Interviewer: What is the target, and where does the binder sit?

Designer: It is a Lysobacter protein annotated as an ATP-binding sugar transporter from a pro-phage family. An antibody Fv lies across its strands and the neighbouring helix and loops. All structures and binding outcomes here are computed; none is measured.

Interviewer: The target sequence is: MTSPFENMDDVLFETLGVVARIERDGGHTVRSLIMVRDGVERLGEFQQVIGRARHVVARNSEWVFRRGDEVTLDGRTQSVETLVRDDGLINEAILHG

The starting Fv, numbered sequentially along each chain, is: VH: QVQLQESGAELMKPGASVKLSCKTSGYSLKHVIVEWLKQRPGHGLEWVGEILLVYGDPKYNEKFKGRATFTADTSSNMAYMQLSSLTTEDSAIYYCARIDLSHNRLQYYWGQGTSVTVSS VL: DIVMTQSPSSLSVSAGEKVTLSCKSSQSLEYGDGEYNYLAWYQQKPGQAPKLLIYGASIRGSGVPDRFTGSGSGTDFTLTISSVQAEDLAVYYCQNQNFGSRTFGAGTKLELK

A model of the two together, with the target as the first chain:
Amino acid sequence: MTSPFENMDDVLFETLGVVARIERDGGHTVRSLIMVRDGVERLGEFQQVIGRARHVVARNSEWVFRRGDEVTLDGRTQSVETLVRDDGLINEAILHG
Amino acid sequence: QVQLQESGAELMKPGASVKLSCKTSGYSLKHVIVEWLKQRPGHGLEWVGEILLVYGDPKYNEKFKGRATFTADTSSNMAYMQLSSLTTEDSAIYYCARIDLSHNRLQYYWGQGTSVTVSS
Amino acid sequence: DIVMTQSPSSLSVSAGEKVTLSCKSSQSLEYGDGEYNYLAWYQQKPGQAPKLLIYGASIRGSGVPDRFTGSGSGTDFTLTISSVQAEDLAVYYCQNQNFGSRTFGAGTKLELK
Repeated sequence: MTSPFENMDDVLFETLGVVARIERDGGHTVRSLIMVRDGVERLGEFQQVIGRARHVVARNSEWVFRRGDEVTLDGRTQSVETLVRDDGLINEAILHG
Repeated sequence: QVQLQESGAELMKPGASVKLSCKTSGYSLKHVIVEWLKQRPGHGLEWVGEILLVYGDPKYNEKFKGRATFTADTSSNMAYMQLSSLTTEDSAIYYCARIDLSHNRLQYYWGQGTSVTVSS
Repeated sequence: DIVMTQSPSSLSVSAGEKVTLSCKSSQSLEYGDGEYNYLAWYQQKPGQAPKLLIYGASIRGSGVPDRFTGSGSGTDFTLTISSVQAEDLAVYYCQNQNFGSRTFGAGTKLELK
């Protein structure tokens, strides 16, 4: 059993994270600390900016995002479009809607 | 130290609305969820719903949707539950609970309960 | 809604005895990639607010004595009190902490002889 602060990611999420409600088809709902990155550039095949999206980051011990997950925070519910990073400790997903 | 203070007992008539308050103290509200429970004598516990305090994002038990409204005022550390169209079935003790999501664990802090009595 | 069924409805035991309380859910409470069970146990002493004892089916809440042990998975869950103390006089509730209305069982009343 590790101490509560052995993982640097835990310190970052508890300091910088916000609480969100995450729901998945099949009835599963969690409330988790996640990080939010707004305005992340989306690039087209010619490296041009074609839009901006919100990204969300969670610890794998709490939630691994999947296409179609619904994320509620700040009075807004958005769906996970795709997972863009998963290093086994944290995962990052793009939201749309 | 986290402490919760609920509003006082309410005596109401059928058809009225009541607004209950729950004041929370302590640091940082960005990790905080407030839940509301109902307990009628002889009927056990019932979850009314929850609100994500910082953003005011409510979720309701379907039995109460349309009659219950959760709001929050983060400047005063207050959460509120308004229940409309009261009937005698709404006579109960209502608890607020603060839930902190820190340190990968679930921590609950409870108010003392507010008695609501609905009678003609 | 997920129906939570507790048994027995009440029981009376002597101090120091081992007690086992049952909770069954109408649907599996296993969710998430970590195989977490969204089941909680609460203790409510007379005239008091409920207190969280166990969450995740087996994780003790803060300040909960070691004599309280939660176990089980899926649809079948157990709360065990290894050596009942006088202060354990209470009603014990299980709760679905999963999706929807987060329903409670009807409770088990524990009395001491």

What holds them together?

Designer: Heavy-chain E35 and E50 form salt bridges with target R31, and E50 also pairs with target R21. Hydrophobic heavy-chain residues cover target V19 and A20, while the light chain meets target H28 through R31.

Interviewer: Each round is compared with the parent, the best design so far. How does heavy-chain K30R fare?

Designer: It outperforms the start in silico and becomes the parent. Lysine hydrogen-bonds to the target T15 backbone; arginine instead rests against target V18 and pairs backbone to backbone with V19, which may anchor the loop along that strand.

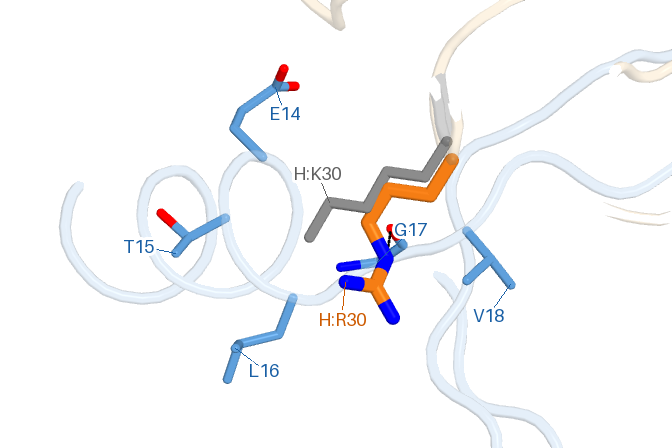
Heavy-chain K30R is shown with the old side chain gray, the new one orange and target E14 through V18 blue. Each close-up shows one of several predicted models, with close polar atoms joined by dashes; the description keeps to bonds found in a majority of the models.

Interviewer: What about heavy-chain I33V with light-chain F99L?

Designer: The pair underperforms in silico and is dropped. Valine, one carbon smaller, keeps target R31 but loses V19, while leucine still touches target H28. Thinner hydrophobic packing is a plausible cause, though neither edit is isolated.

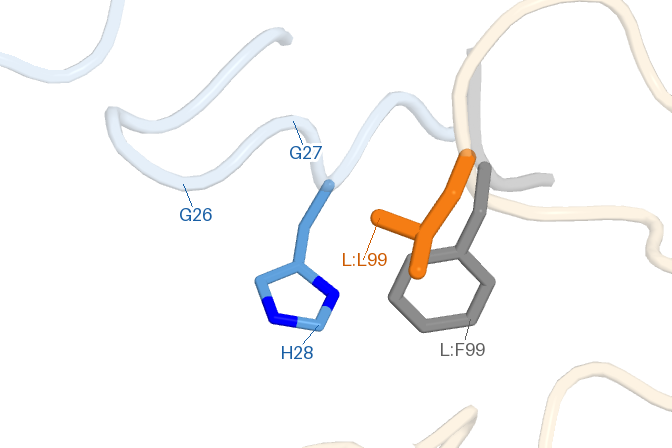
Light-chain F99L appears beside target G26, G27 and H28.

Interviewer: And heavy-chain Y55E?

Designer: It underperforms in silico, so the parent stays. Tyrosine lies against target V18, L73 and D74; glutamate turns to V19, and heavy-chain R30 loses its hold on that strand. A negative charge may be unwelcome so near target D74.

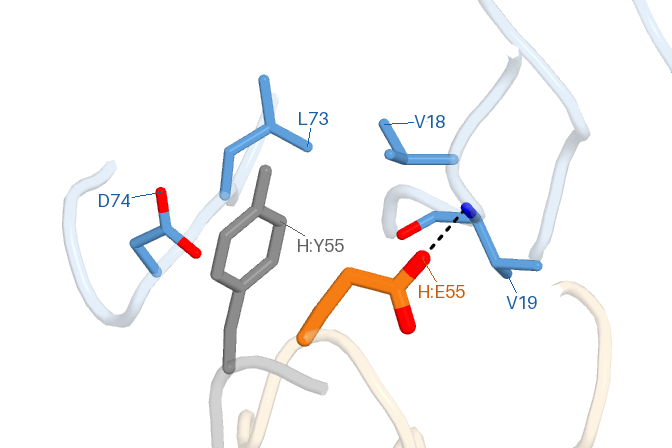
Heavy-chain Y55E is drawn with target V18, V19, L73 and D74.

Interviewer: What comes of heavy-chain V32G plus light-chain N98D?

Designer: Together they outperform the parent in silico, and both carry forward. Light-chain D98 keeps the bonds to the target T29 backbone and adds a hydrogen bond to H28, a natural partner for a carboxylate. Heavy-chain position 32 only grazes target V19 either way, so any effect there may come through loop shape. The credit cannot be divided.

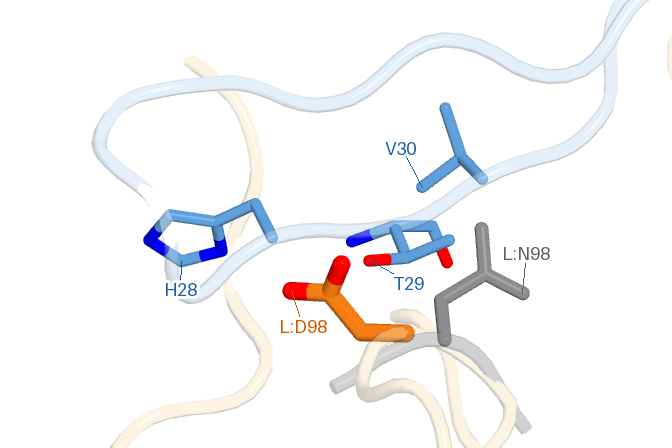
Light-chain N98D appears with target H28, T29 and V30.

Interviewer: How does light-chain R102M do?

Designer: In silico it underperforms, so arginine stays. Methionine lies against target R31 and removes a close pairing of positive charges, but gives up a hydrogen bond to the target T29 backbone. Contacts also change elsewhere, leaving the cause unclear.

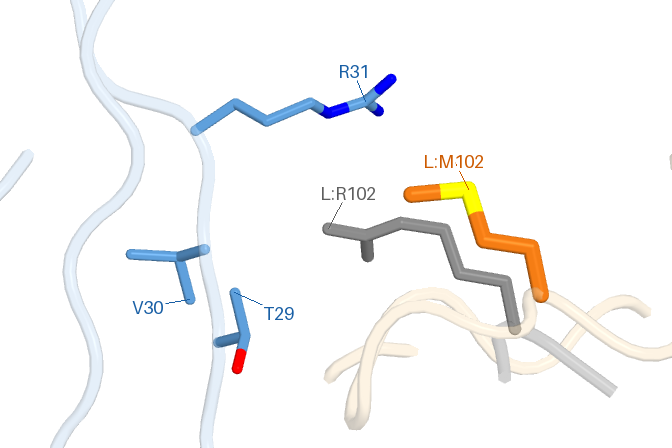
Light-chain R102M is shown near target T29, V30 and R31.

Interviewer: What about heavy-chain Y55G and H103P with light-chain Y31E?

Designer: This trio outperforms in silico and becomes the parent. Heavy-chain P103 trades histidine's hydrogen bonds with target D10 and E14 for packing that extends to F13 and L33, a patch suited to its nonpolar ring. Light-chain E31 keeps contact with target W63, loses a backbone bond to V64 and gains a salt bridge with R24. Heavy-chain G55 gives up the packing on target L73 and D74. No single edit can claim the gain.

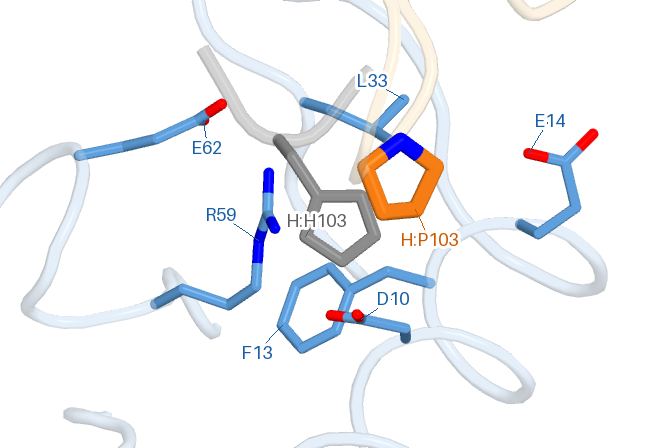
Heavy-chain H103P is drawn among target D10, F13, E14, L33, R59 and E62.

Interviewer: And light-chain E31T?

Designer: It comes out about level in silico, and the parent keeps glutamate. Threonine loses the salt bridge to target R24 but hydrogen-bonds to H28 and still touches H28 and W63. That bridge therefore seems replaceable.

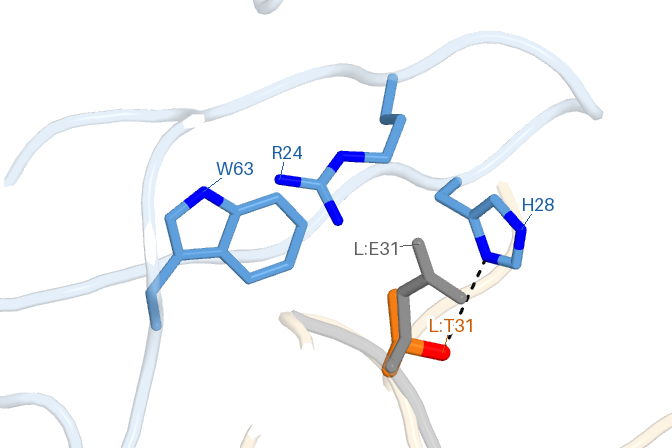
Light-chain E31T appears beside target R24, H28 and W63.

Interviewer: What happens with heavy-chain H31N and D57E?

Designer: They underperform in silico and are set aside. Histidine bonds to the backbone of target E14 and G17, whereas asparagine hardly reaches the target. The longer glutamate loses aspartate's bond to the target G75 backbone. Either loss could matter, since hydrogen bonds depend on precise reach.

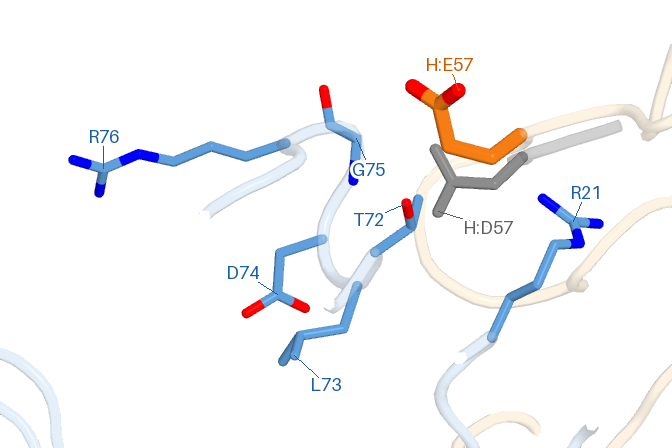
Heavy-chain D57E is shown with target R21 and T72 through R76.

Interviewer: How about heavy-chain L101W with light-chain D33E and G34F?

Designer: The combination underperforms in silico, leaving the parent unchanged. Light-chain F34 adds packing on target E62 through V64, but light-chain E33 loses the salt bridges to target R24 and R66. Tryptophan swaps target S32 for R31, and heavy-chain P103 loses target F13 and L33. The added bulk may disturb an existing fit.

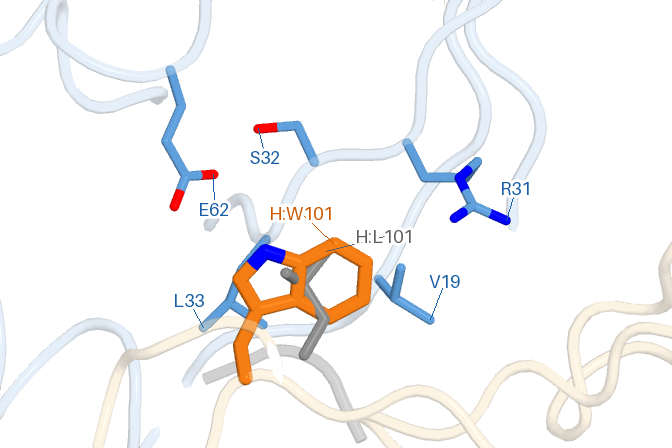
Heavy-chain L101W is drawn with target V19, R31, S32, L33 and E62.

Interviewer: What does heavy-chain G55F do?

Designer: It underperforms by a wide margin in silico, so glycine stays. The ring covers target L73 and D74, where glycine makes little contact, yet heavy-chain R30 and H31 lose bonds to the backbone of target T15 and G17. Bulk here may unsettle the neighbouring loop.

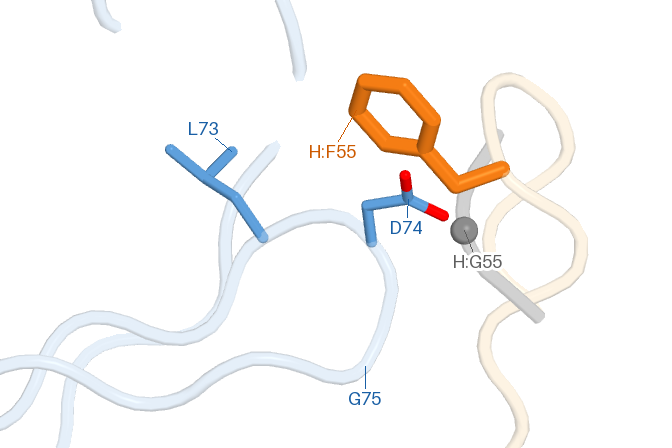
Heavy-chain G55F appears beside target L73, D74 and G75.

Interviewer: And heavy-chain G55F together with V54L?

Designer: That underperforms in silico too, though less severely, and is not kept. Leucine rests on target V18, which valine only brushes, perhaps offsetting some of the cost. Phenylalanine again meets target L73 and D74, and heavy-chain R30 again loses its bond to target T15.

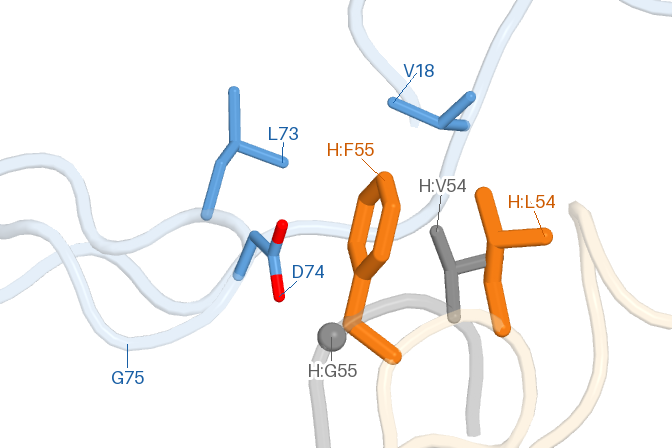
Heavy-chain G55F and V54L are shown with target V18, L73, D74 and G75.

Interviewer: What about heavy-chain N104V with light-chain Y38K and R102Y?

Designer: This round roughly ties in silico, so the parent stands. Valine loses the hydrogen bond to target D10, and lysine keeps target V30 but loses E62 and W63. Tyrosine lies against target T29 and R31, shedding both arginine's backbone bond and its charge conflict. Gains and losses may cancel, but the contacts cannot show how.

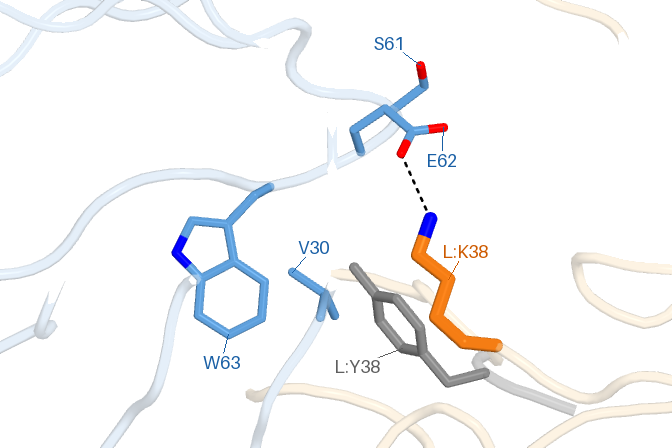
Light-chain Y38K is drawn near target V30, S61, E62 and W63.

Interviewer: How do heavy-chain L52S and light-chain E31R fare?

Designer: They underperform heavily in silico and are discarded. The variant has no reliable predicted placement, so its contacts are unknown. Judging from the parent, serine would remove leucine's packing on target A20 and R21, and arginine would face the like charge of target R24.

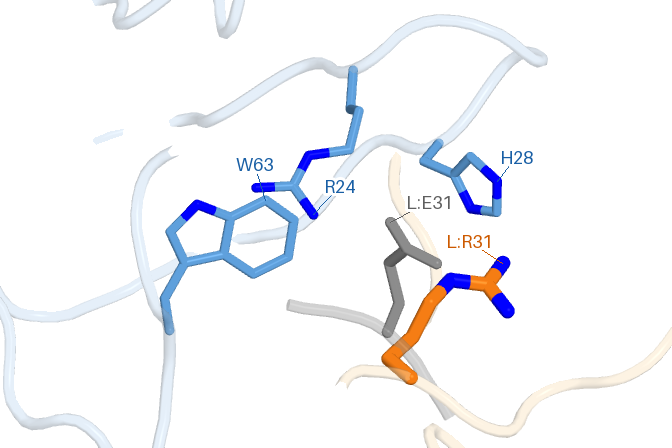
Light-chain E31R is laid onto the parent's pose beside target R24, H28 and W63.

Interviewer: And heavy-chain H31S and L52V with light-chain G34F?

Designer: In silico this set underperforms greatly, and the parent remains. The binder shifts on the target. Serine touches target V19 instead of bonding to E14 and G17, valine leaves target A20 and R21 for T72, and phenylalanine meets target W63 and V64. Heavy-chain R30 also loses backbone bonds. Shrinking two residues that seat the heavy chain may let it slide.

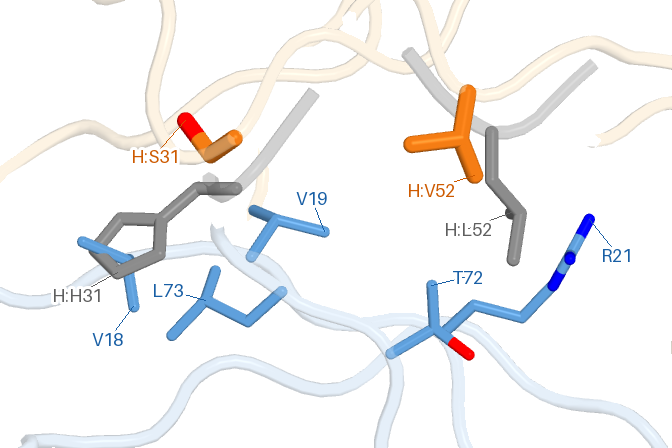
Heavy-chain H31S and L52V are shown with the parent laid onto the new pose, near target V18, V19, R21, T72 and L73.

Interviewer: What comes of heavy-chain D57I?

Designer: It underperforms sharply in silico, so aspartate stays. Isoleucine keeps the main-chain bond to target R21 and adds packing on L73 and G75, but its side chain cannot hydrogen-bond to the G75 backbone. Glutamate loses that bond too, suggesting it matters, although some light-chain contacts also disappear here.

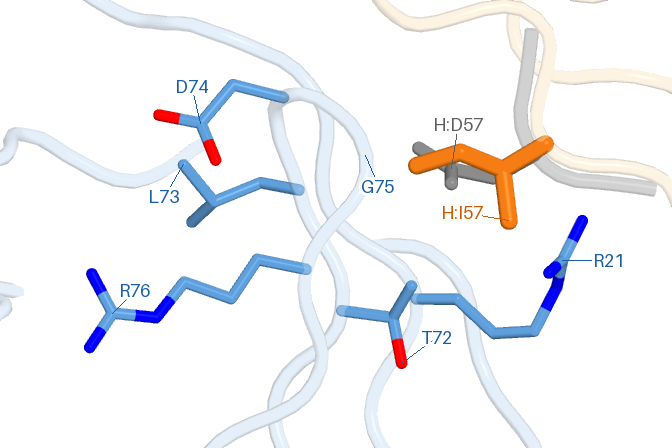
Heavy-chain D57I appears with target R21 and T72 through R76.

Interviewer: What about light-chain D98N and F99L?

Designer: They roughly match the parent in silico and are not adopted. Asparagine keeps the backbone pairing with target T29 but loses H28, while leucine keeps target H28 and loses G27. Light-chain E31 picks up a hydrogen bond to target H28, which may compensate.

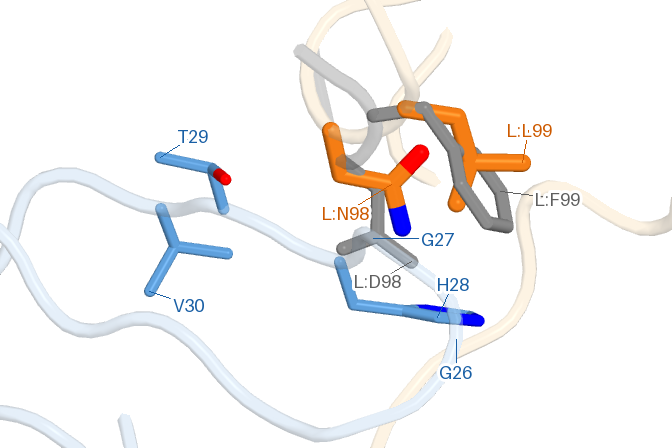
Light-chain D98N and F99L are drawn with target G26 through V30.

Interviewer: Which design is best overall?

Designer: The parent from round six, carrying heavy-chain K30R, V32G, Y55G and H103P with light-chain Y31E and N98D. It far outperforms the start in silico, and its interface is predicted with confidence.

Its sequence is: VH: QVQLQESGAELMKPGASVKLSCKTSGYSLRHGIVEWLKQRPGHGLEWVGEILLVGGDPKYNEKFKGRATFTADTSSNMAYMQLSSLTTEDSAIYYCARIDLSPNRLQYYWGQGTSVTVSS VL: DIVMTQSPSSLSVSAGEKVTLSCKSSQSLEEGDGEYNYLAWYQQKPGQAPKLLIYGASIRGSGVPDRFTGSGSGTDFTLTISSVQAEDLAVYYCQNQDFGSRTFGAGTKLELK

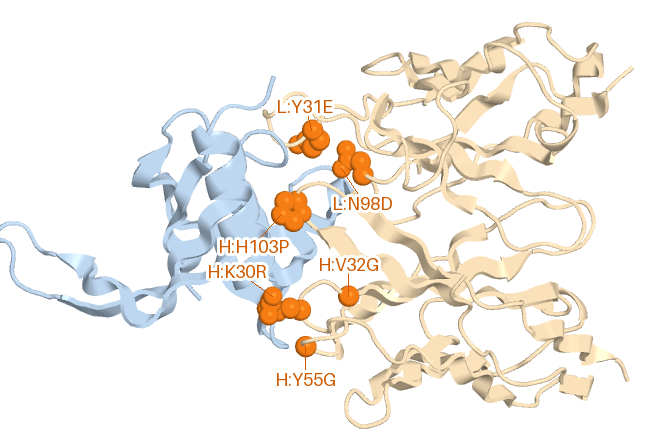
The final complex shows the target in pale blue and the binder in pale orange, with side chains that differ from the start as orange spheres.

Interviewer: So what does this target want from a binder?

Designer: The predictions favor hydrogen bonds to its exposed backbone. Single edits support arginine at heavy-chain 30, along target E14 through V19, and aspartate at heavy-chain 57, beside target G75. They also favor glycine over phenylalanine at heavy-chain 55.

Combined edits suggest histidine at heavy-chain 31 and moderately sized nonpolar side chains at heavy-chain I33, L52, L101 and P103, covering target F13, V19, A20 and L33. Acids meet the target's arginines: light-chain D33 pairs with target R24 and R66, while heavy-chain E35 and E50, never varied, engage target R31. Light-chain 31, 98 and 99, around target H28, tolerate some change.

The predictions disfavor phenylalanine or glutamate at heavy-chain 55, isoleucine at heavy-chain 57 and methionine at light-chain 102. With less certainty, they warn against shrinking heavy-chain H31 or L52, or facing target R24 with a positive charge. Extra packing tends not to help when existing polar contacts are lost along the way.